Substitutions in an antibody Fv against ribosomal protein bL21

A binder at this site must cover nonpolar side chains on β-strands while accommodating the amide, hydroxyl and charged groups around them, which are costly to bury without a partner. The target is large ribosomal subunit protein bL21 from a Planctomycetota bacterium. All structures here are computer-generated, and every effect on binding is a prediction drawn from them, not a measurement.

Target sequence: MYAVVVDGNKQFVVKAGDVVELDLRHLEPESKLELDRVLLLSNDGKVTIGQPVVAGAKVLATLLEITSEKTRIMKYRRRKNYIRRKGHRQYFSKVRIDEIVVPVA

Starting Fv: VH: QVQLVETGGGLVQPGGSLRLSCEASEITFSESFMTWVRQAPGKGLEWVSLILPEGVTVLSDSLKGRFTVSRDNSKNTMNLEMNSLRAGDTAVYYCARISLSGPLRIDVWGQGTTVTVSS VL: AIQLTQSPSSLSASVGDRVTITCQATHDIGSFLNWYQQKPGKAPKLLIYDARRLHTGVPSRFSGSGFGTTFTFTISSLQPEDIATYFCHQSLYLPSIFGPGTKVEIK

Computed backbone of the complex, before any changes:
């Protein structure tokens, strides 16, 4: 089972156990969160496509840590810190995907 | 360097059938979102289908019942089976890869294969 | 169903001119809009994704902007090799669809 979800300006293909980086959330580690903009749900080879979202579908996740792109990637230009060179730091919320909730019929 | 190559186009009579194939270098179809897009002569781009990693397919509503899309991961190919062809199906057919690294976008296109449906 | 329109449908401009193409969506698609270039007789190529981000290797004379339902594609200084049809493409609603295209020619 997997889902395509939207968070901010990004789309993710996720399944339970995946670790992804989302836009910053002001939450503590171990906090629970929901991604409710599910564009597509594949369950046992059956696909449900939203218009644009699949009503009642959601992805449950747990915040693991806050990460940032700043000093550690600046020298190699692997970071999005073009703003960081201009005095800007970007933060992300690293989460584990716990469960994909299928809509109740 | 990723390349996609379509084959199987040609001239066919109305009501006929064709099978198009897309073959890739340096990508794994089993892990990719793939799409067929067609372009009628002098017209714009029209989405035909989406193929998902598990071999699940989504077809354009107007083509359901006539076209079938499949992926053969052992041969690293994607196929479009076209039946009950009509003049309106005359087009260049492109296979293409949808990037999964961020916003969905088509980042690799094949060269296209031409299908002509003519009496 | 979501629909896209483009304006103008065609244009002619001189080398060095600034060219602007507009794409309109019937539904709010946030920033999930892409732009493709198709030169005569060739397959399309991705130029811009996420409304304003340049794809790798795309010259800086190309740019995009917009959010929601109205998007703009710009060539800051038209070059002879930019003769092509340009398509917008939304990727929020599945199946994703293309605009009708804008043909760009040199005077």
């Amino acid at each position: 089972m997997y889902a395509v979800v939207v968070d901010g300006n990004k789309q993710f293909v996720v399944k339970a156990g995946d670790v992804v980086e989302l836009d910053l959330r002001h939450l503590e580690p171990e906090s629970k969160l929901e991604l409710d903009r599910v564009l597509l749900l594949s369950n046992d080879g059956k696909v449900t496509i939203g218009q644009p979202v699949v009503a009642g579908a959601k992805v449950l996740a747990t915040l693991l840590e806050i990460t940032s792109e700043k000093t550690r990637i600046m020298k190699y230009r692997r970071r999005k810190n073009y703003i960081r060179r201009k005095g800007h730091r970007q933060y992300f919320s690293k989460v584990r995907i716990d469960e994909i909730v299928v809509p109740v019929a | 360097q990723v390349q996609l190559v379509e084959t199987g186009g040609g001239l066919v009579q109305p009501g006929g059938s064709l099978r198009l194939s897309c073959e890739a270098s340096e990508i794994t179809f089993s892990e990719s979102f793939m799409t067929w897009v067609r372009q009628a002569p002098g017209k714009g781009l029209e989405w035909v289908s989406l193929i998902l990693p598990e071999g699940v397919t989504v077809l354009s509503d107007s083509l359901k019942g006539r076209f079938t899309v499949s992926r053969d991961n052992s041969k690293n190919t994607m196929n479009l089976e076209m039946n009950s062809l009509r003049a309106g199906d005359t087009a260049v057919y492109y296979c293409a890869r949808i990037s999964l690294s961020g916003p969905l976008r088509i980042d690799v296109w094949g060269q296209g294969t031409t299908v002509t449906v003519s009496s | 169903a979501i629909q896209l329109t483009q304006s103008p449908s065609s244009l002619s401009a001189s080398v060095g001119d600034r060219v602007t193409i507009t794409c309109q969506a019937t539904h709010d698609i946030g920033s999930f809009l892409n732009w493709y270039q198709q030169k005569p007789g060739k397959a399309p190529k991705l130029l811009i994704y996420d409304a304003r981000r340049l794809h790798t290797g795309v010259p800086s004379r190309f740019s995009g902007s917009g959010f929601g339902t109205t998007f703009t594609f710009t060539i800051s200084s038209l070059q002879p090799e930019d003769i092509a049809t340009y398509f917008c493409h939304q990727s929020l609603y599945l199946p994703s669809i293309f605009g009708p295209g804008t043909k760009v020619e040199i005077k």

Binder residues are labelled heavy or light and numbered sequentially along each chain, not by an antibody convention. Each trial is compared with the parent sequence, the best design up to that point.

Trial 1. Heavy V56T is paired with light S91D. Heavy Val56 in CDR-H2 rests against target Val47, and light Ser91 in CDR-L3 makes a backbone hydrogen bond to target Gln11. The pair is predicted to destabilize the complex strongly, and no reliable binding arrangement emerges. A hydroxyl beside the target valine or a partly buried carboxylate could be responsible.

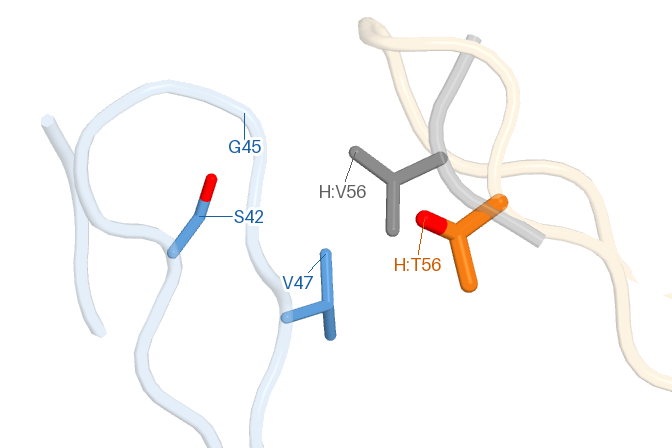
Heavy V56T is shown with the old side chain in gray, the new one in orange, and target Ser42, Gly45 and Val47 in blue. Dashes in these pictures mark polar contacts in a single prediction; only those that persist from model to model count as bonds in the text.

Trial 2. Heavy E54F replaces a CDR-H2 glutamate that lies against target Tyr2 and hydrogen-bonds to target Ser42. The prediction is a large destabilization. The variant cannot be placed with confidence; phenylalanine cannot form that hydrogen bond and may be a poor match for a polar position.

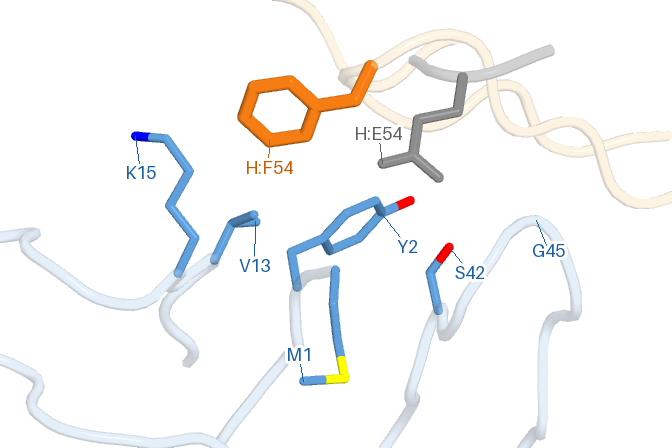
Heavy E54F is shown near target Tyr2, Ser42 and Gly45.

Trial 3. Light Y93K alters a CDR-L3 tyrosine that contacts target Gln51 and Pro52. Lysine is predicted to destabilize the complex severely. Its contacts are uncertain, but a flexible, charged chain probably cannot reproduce the flat face that an aromatic ring offers to proline.

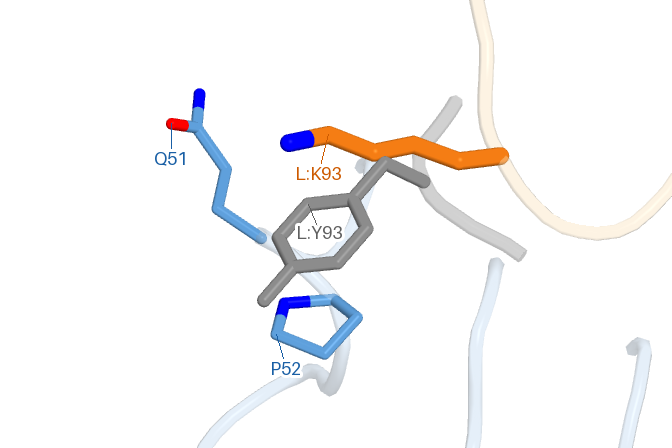
Light Y93K appears beside target Gln51 and Pro52.

Trial 4. Heavy F33Y adds a hydroxyl to the CDR-H1 ring that covers target Val4 and Val13. The complex is predicted to be far less stable, with no dependable geometry. The hydroxyl may lack room or a polar partner among these valines.

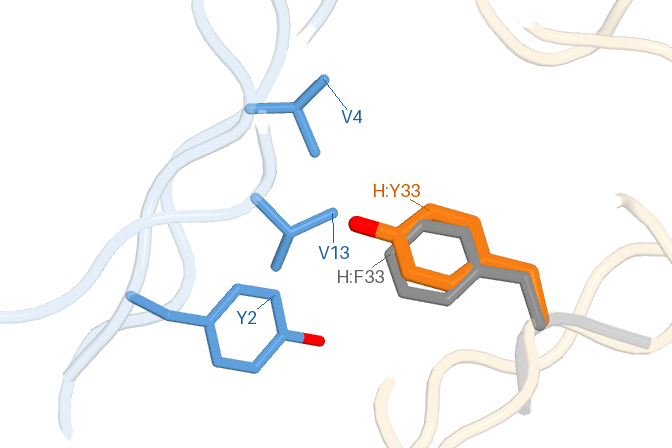
Heavy F33Y is overlaid on the parent pose with target Tyr2, Val4 and Val13.

Trial 5. Heavy L100K and light L92V replace a CDR-H3 leucine touching target Val13 and a CDR-L3 leucine spanning target Leu39 and Pro52, respectively. Together they are predicted to destabilize the complex. Heavy Lys100 still meets target Val13, while light Val92 retains only target Pro52. The cost may come from the shorter reach, the charge near a nonpolar surface, or both.

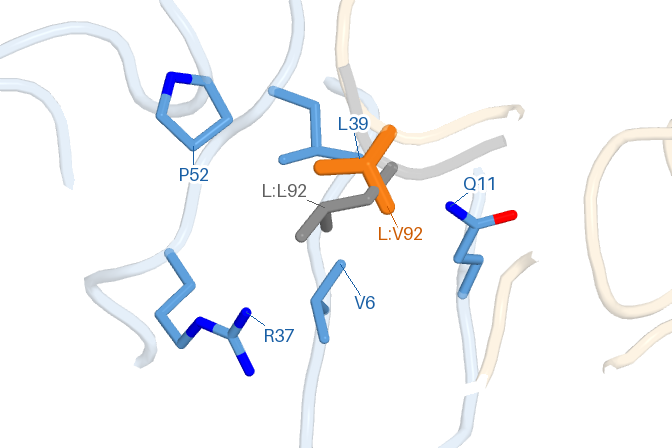
Light L92V is shown with target Val6, Leu39 and Pro52.

Trial 6. Light L92F and Y93D change neighbouring residues, the leucine against target Leu39 and Pro52 and the tyrosine against target Gln51 and Pro52. Strong destabilization is predicted, and the interface is poorly defined. Losing the tyrosine ring is a plausible cause, as in trial 3, although this pair does not separate the two effects.

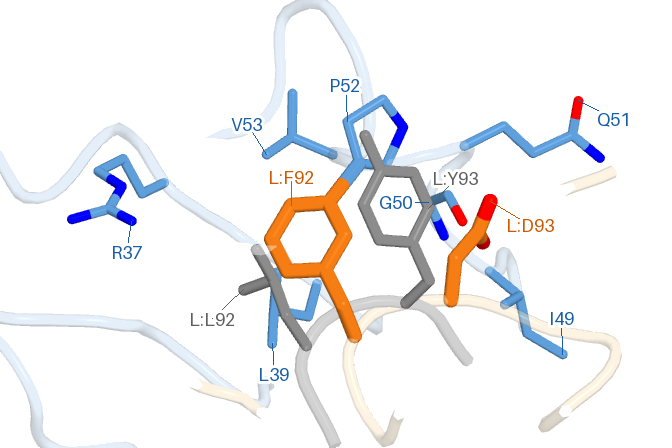
Light L92F and Y93D appear with target Leu39, Gln51 and Pro52.

Trial 7. Light Y93R substitutes arginine for the tyrosine lying on target Gln51 and Pro52. This is predicted to leave the complex much less stable, without a trustworthy pose. Even the planar guanidinium group appears unable to stand in for an uncharged aromatic ring.

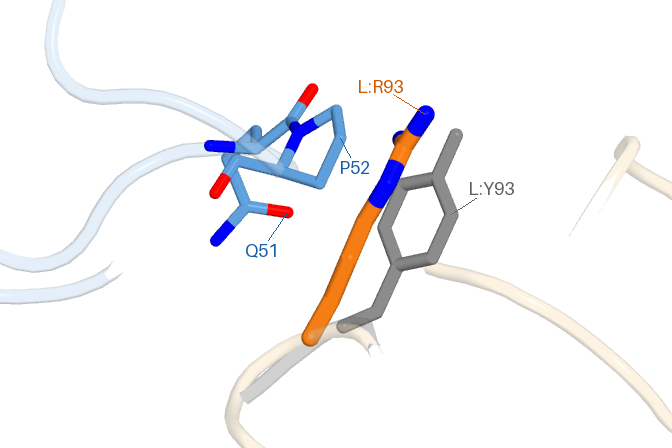
Light Y93R is overlaid on the parent pose beside target Gln51 and Pro52.

Trial 8. Light F32Y extends the CDR-L1 ring that contacts target Val6, Asn9 and Gln11. The substitution is predicted to destabilize the complex. No new contacts can be assigned reliably; despite the nearby amides, the hydroxyl may be badly placed for hydrogen bonding.

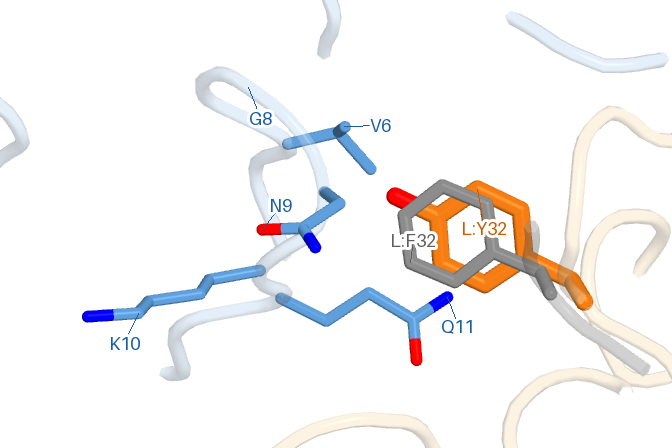
Light F32Y is shown among target Val6, Asn9 and Gln11.

Trial 9. Heavy E54L puts an aliphatic side chain in place of the glutamate that engages target Tyr2 and Ser42. Predicted stability falls sharply, and the binding orientation is uncertain. With trial 2, this suggests that lost polarity or charge matters more than the shape of the replacement.

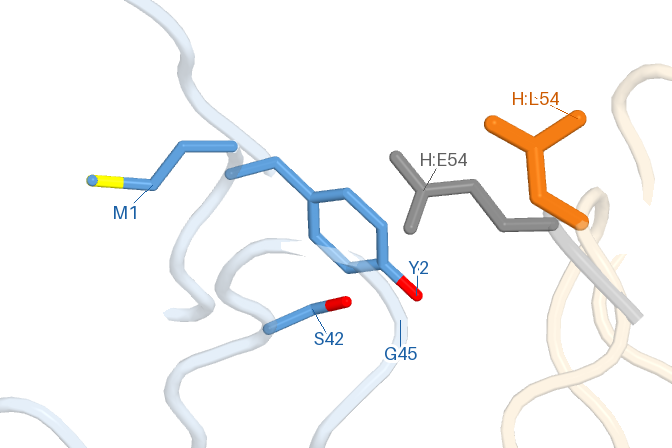
Heavy E54L is overlaid on the parent pose near target Tyr2 and Ser42.

Trial 10. Light G30E gives a side chain to a CDR-L1 position with no consistent target contact. It is predicted to stabilize the complex and enters the parent sequence. Light Glu30 forms a salt bridge with target Arg37, which likely helps by adding a complementary charge without sacrificing an existing side chain.

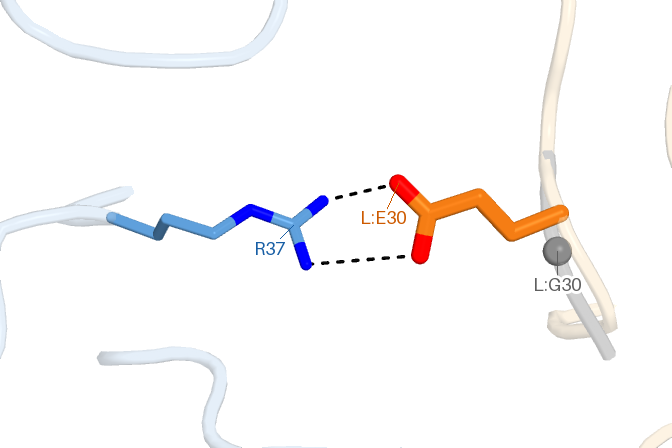
Light G30E is shown with target Arg37.

Trial 11. Heavy L52I moves the branch point of a CDR-H2 side chain that touches target Tyr2 in the current parent sequence. The isomer is predicted to destabilize the complex greatly and yields no reliable pose. Because size and hydrophobicity hardly change, branching next to the backbone probably disturbs the local fit.

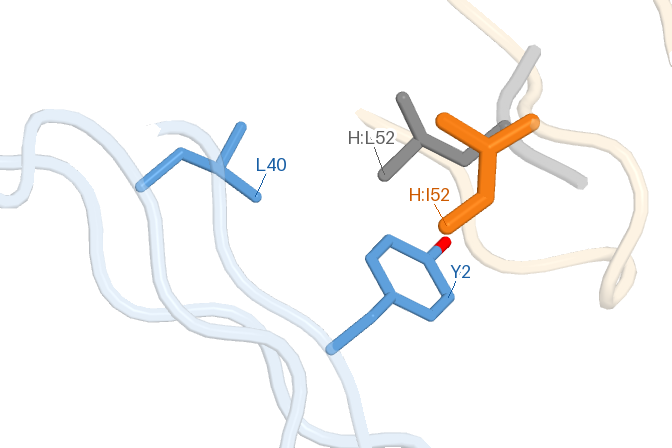
Heavy L52I is overlaid on the parent pose with target Tyr2 and Leu40.

Trial 12. Heavy P103N replaces a CDR-H3 proline that only grazes target Asn9, Lys10 and Gln11. The result is a predicted stabilization, and the substitution is carried forward. Heavy Asn103 hydrogen-bonds to the backbone of target Asn9 and Gln11 and lies against target Lys10 and Gln11. Satisfying these backbone groups appears to outweigh the loss of a hydrogen bond from light Asp50 to target Asn9.

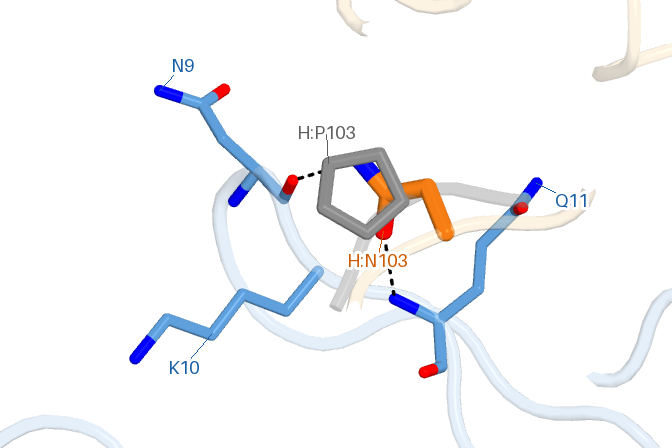
Heavy P103N appears alongside target Asn9, Lys10 and Gln11.

Trial 13. Heavy L100I changes the leucine on target Val13, and light L92F changes the one on target Leu39 and Pro52. The combination is predicted to stabilize the complex, so both join the parent sequence. Each new residue keeps the same partners, and light Leu94 gains a backbone hydrogen bond to target Gln51. Closer nonpolar packing is plausible, but neither substitution can be credited alone. Tolerance of light Phe92 here points to light Y93D as the likelier liability in trial 6.

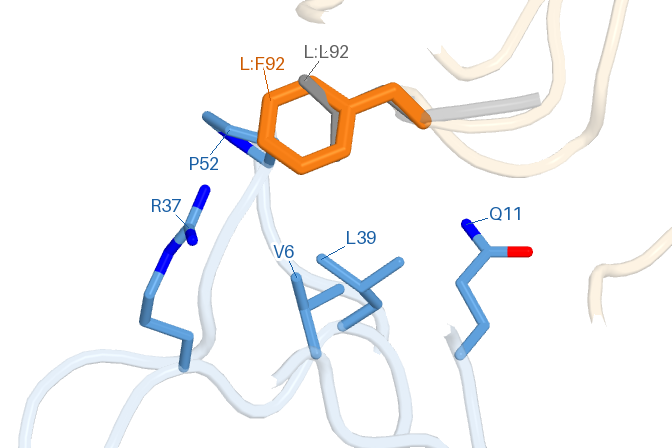
Light L92F is shown with target Val6, Leu39 and Pro52.

Trial 14. Heavy F33M exchanges the ring now contacting target Tyr2, Val4 and Val13 for a flexible thioether. Predicted stability is essentially unchanged, and the parent sequence keeps phenylalanine. Heavy Met33 merely brushes target Val13, while heavy Val58, heavy Leu104 and light Leu94 gain packing against target Val47, Gln11 and Val4, respectively. Heavy Asn103 loses its packing with target Gln11, and light Leu94 its hydrogen bond to target Gln51. These gains and losses may roughly cancel.

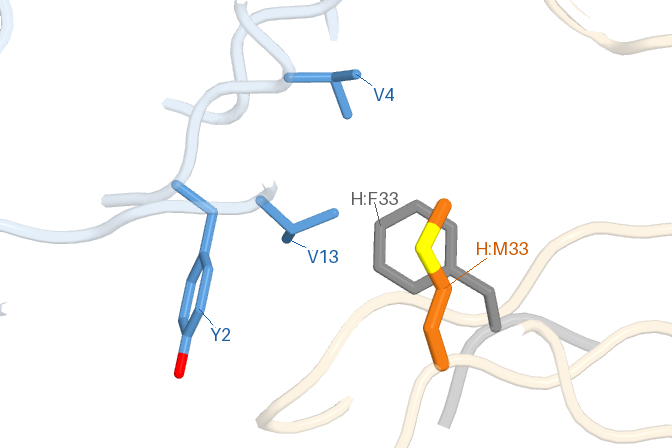
Heavy F33M appears with target Tyr2, Val4 and Val13.

Trial 15. Light S31Y and F32N replace a CDR-L1 serine in marginal contact with target Asn9 and the adjacent ring covering target Val6, Asn9, Lys10 and Gln11. A large destabilization is predicted, with no well-defined interface, and neither is kept. Asparagine probably cannot fill the space the ring leaves, though the added tyrosine may also interfere.

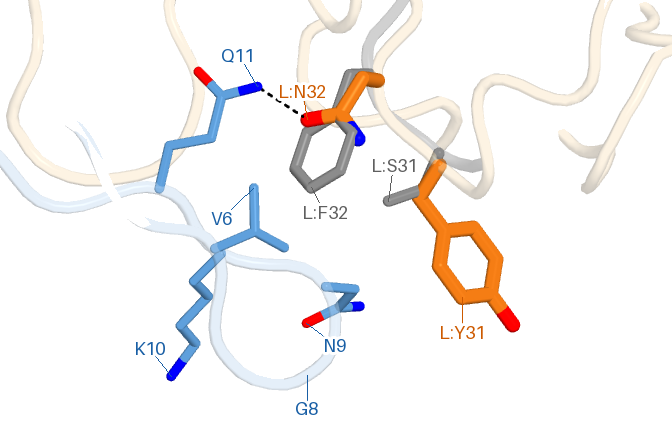
Light S31Y and F32N are shown near target Val6, Asn9, Lys10 and Gln11.

The best design is that of trial 13, which carries heavy L100I and P103N with light G30E and L92F. Its complex is modelled with confidence and is predicted to be far more stable than the starting one.

Final Fv: VH: QVQLVETGGGLVQPGGSLRLSCEASEITFSESFMTWVRQAPGKGLEWVSLILPEGVTVLSDSLKGRFTVSRDNSKNTMNLEMNSLRAGDTAVYYCARISISGNLRIDVWGQGTTVTVSS VL: AIQLTQSPSSLSASVGDRVTITCQATHDIESFLNWYQQKPGKAPKLLIYDARRLHTGVPSRFSGSGFGTTFTFTISSLQPEDIATYFCHQSFYLPSIFGPGTKVEIK

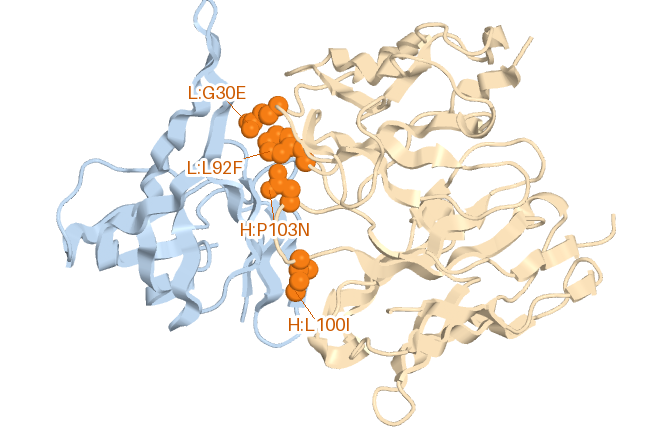
The whole final complex is shown with the target in pale blue, the binder in pale orange, and side chains that differ from the start as orange spheres.

The predictions favor closely fitted nonpolar side chains over the target's hydrophobic surface: phenylalanine or methionine at heavy 33 near target Val13, leucine at heavy 52 on target Leu40 and Val47, and heavy Ile100 together with light Phe92 against target Val13, Leu39 and Pro52. They also favor keeping the rings of light Phe32, on target Val6 and Asn9 through Gln11, and light Tyr93, on target Gln51 and Pro52.

Polar additions are favored where they have a specific partner, as with light Glu30 at target Arg37 and heavy Asn103 at the backbone of target Asn9 and Gln11. Heavy Glu54 is preferred over hydrophobic replacements, although the final contacts do not explain why. The predictions argue against a charge at light 93, a ring hydroxyl at heavy 33 or light 32, and isoleucine at heavy 52.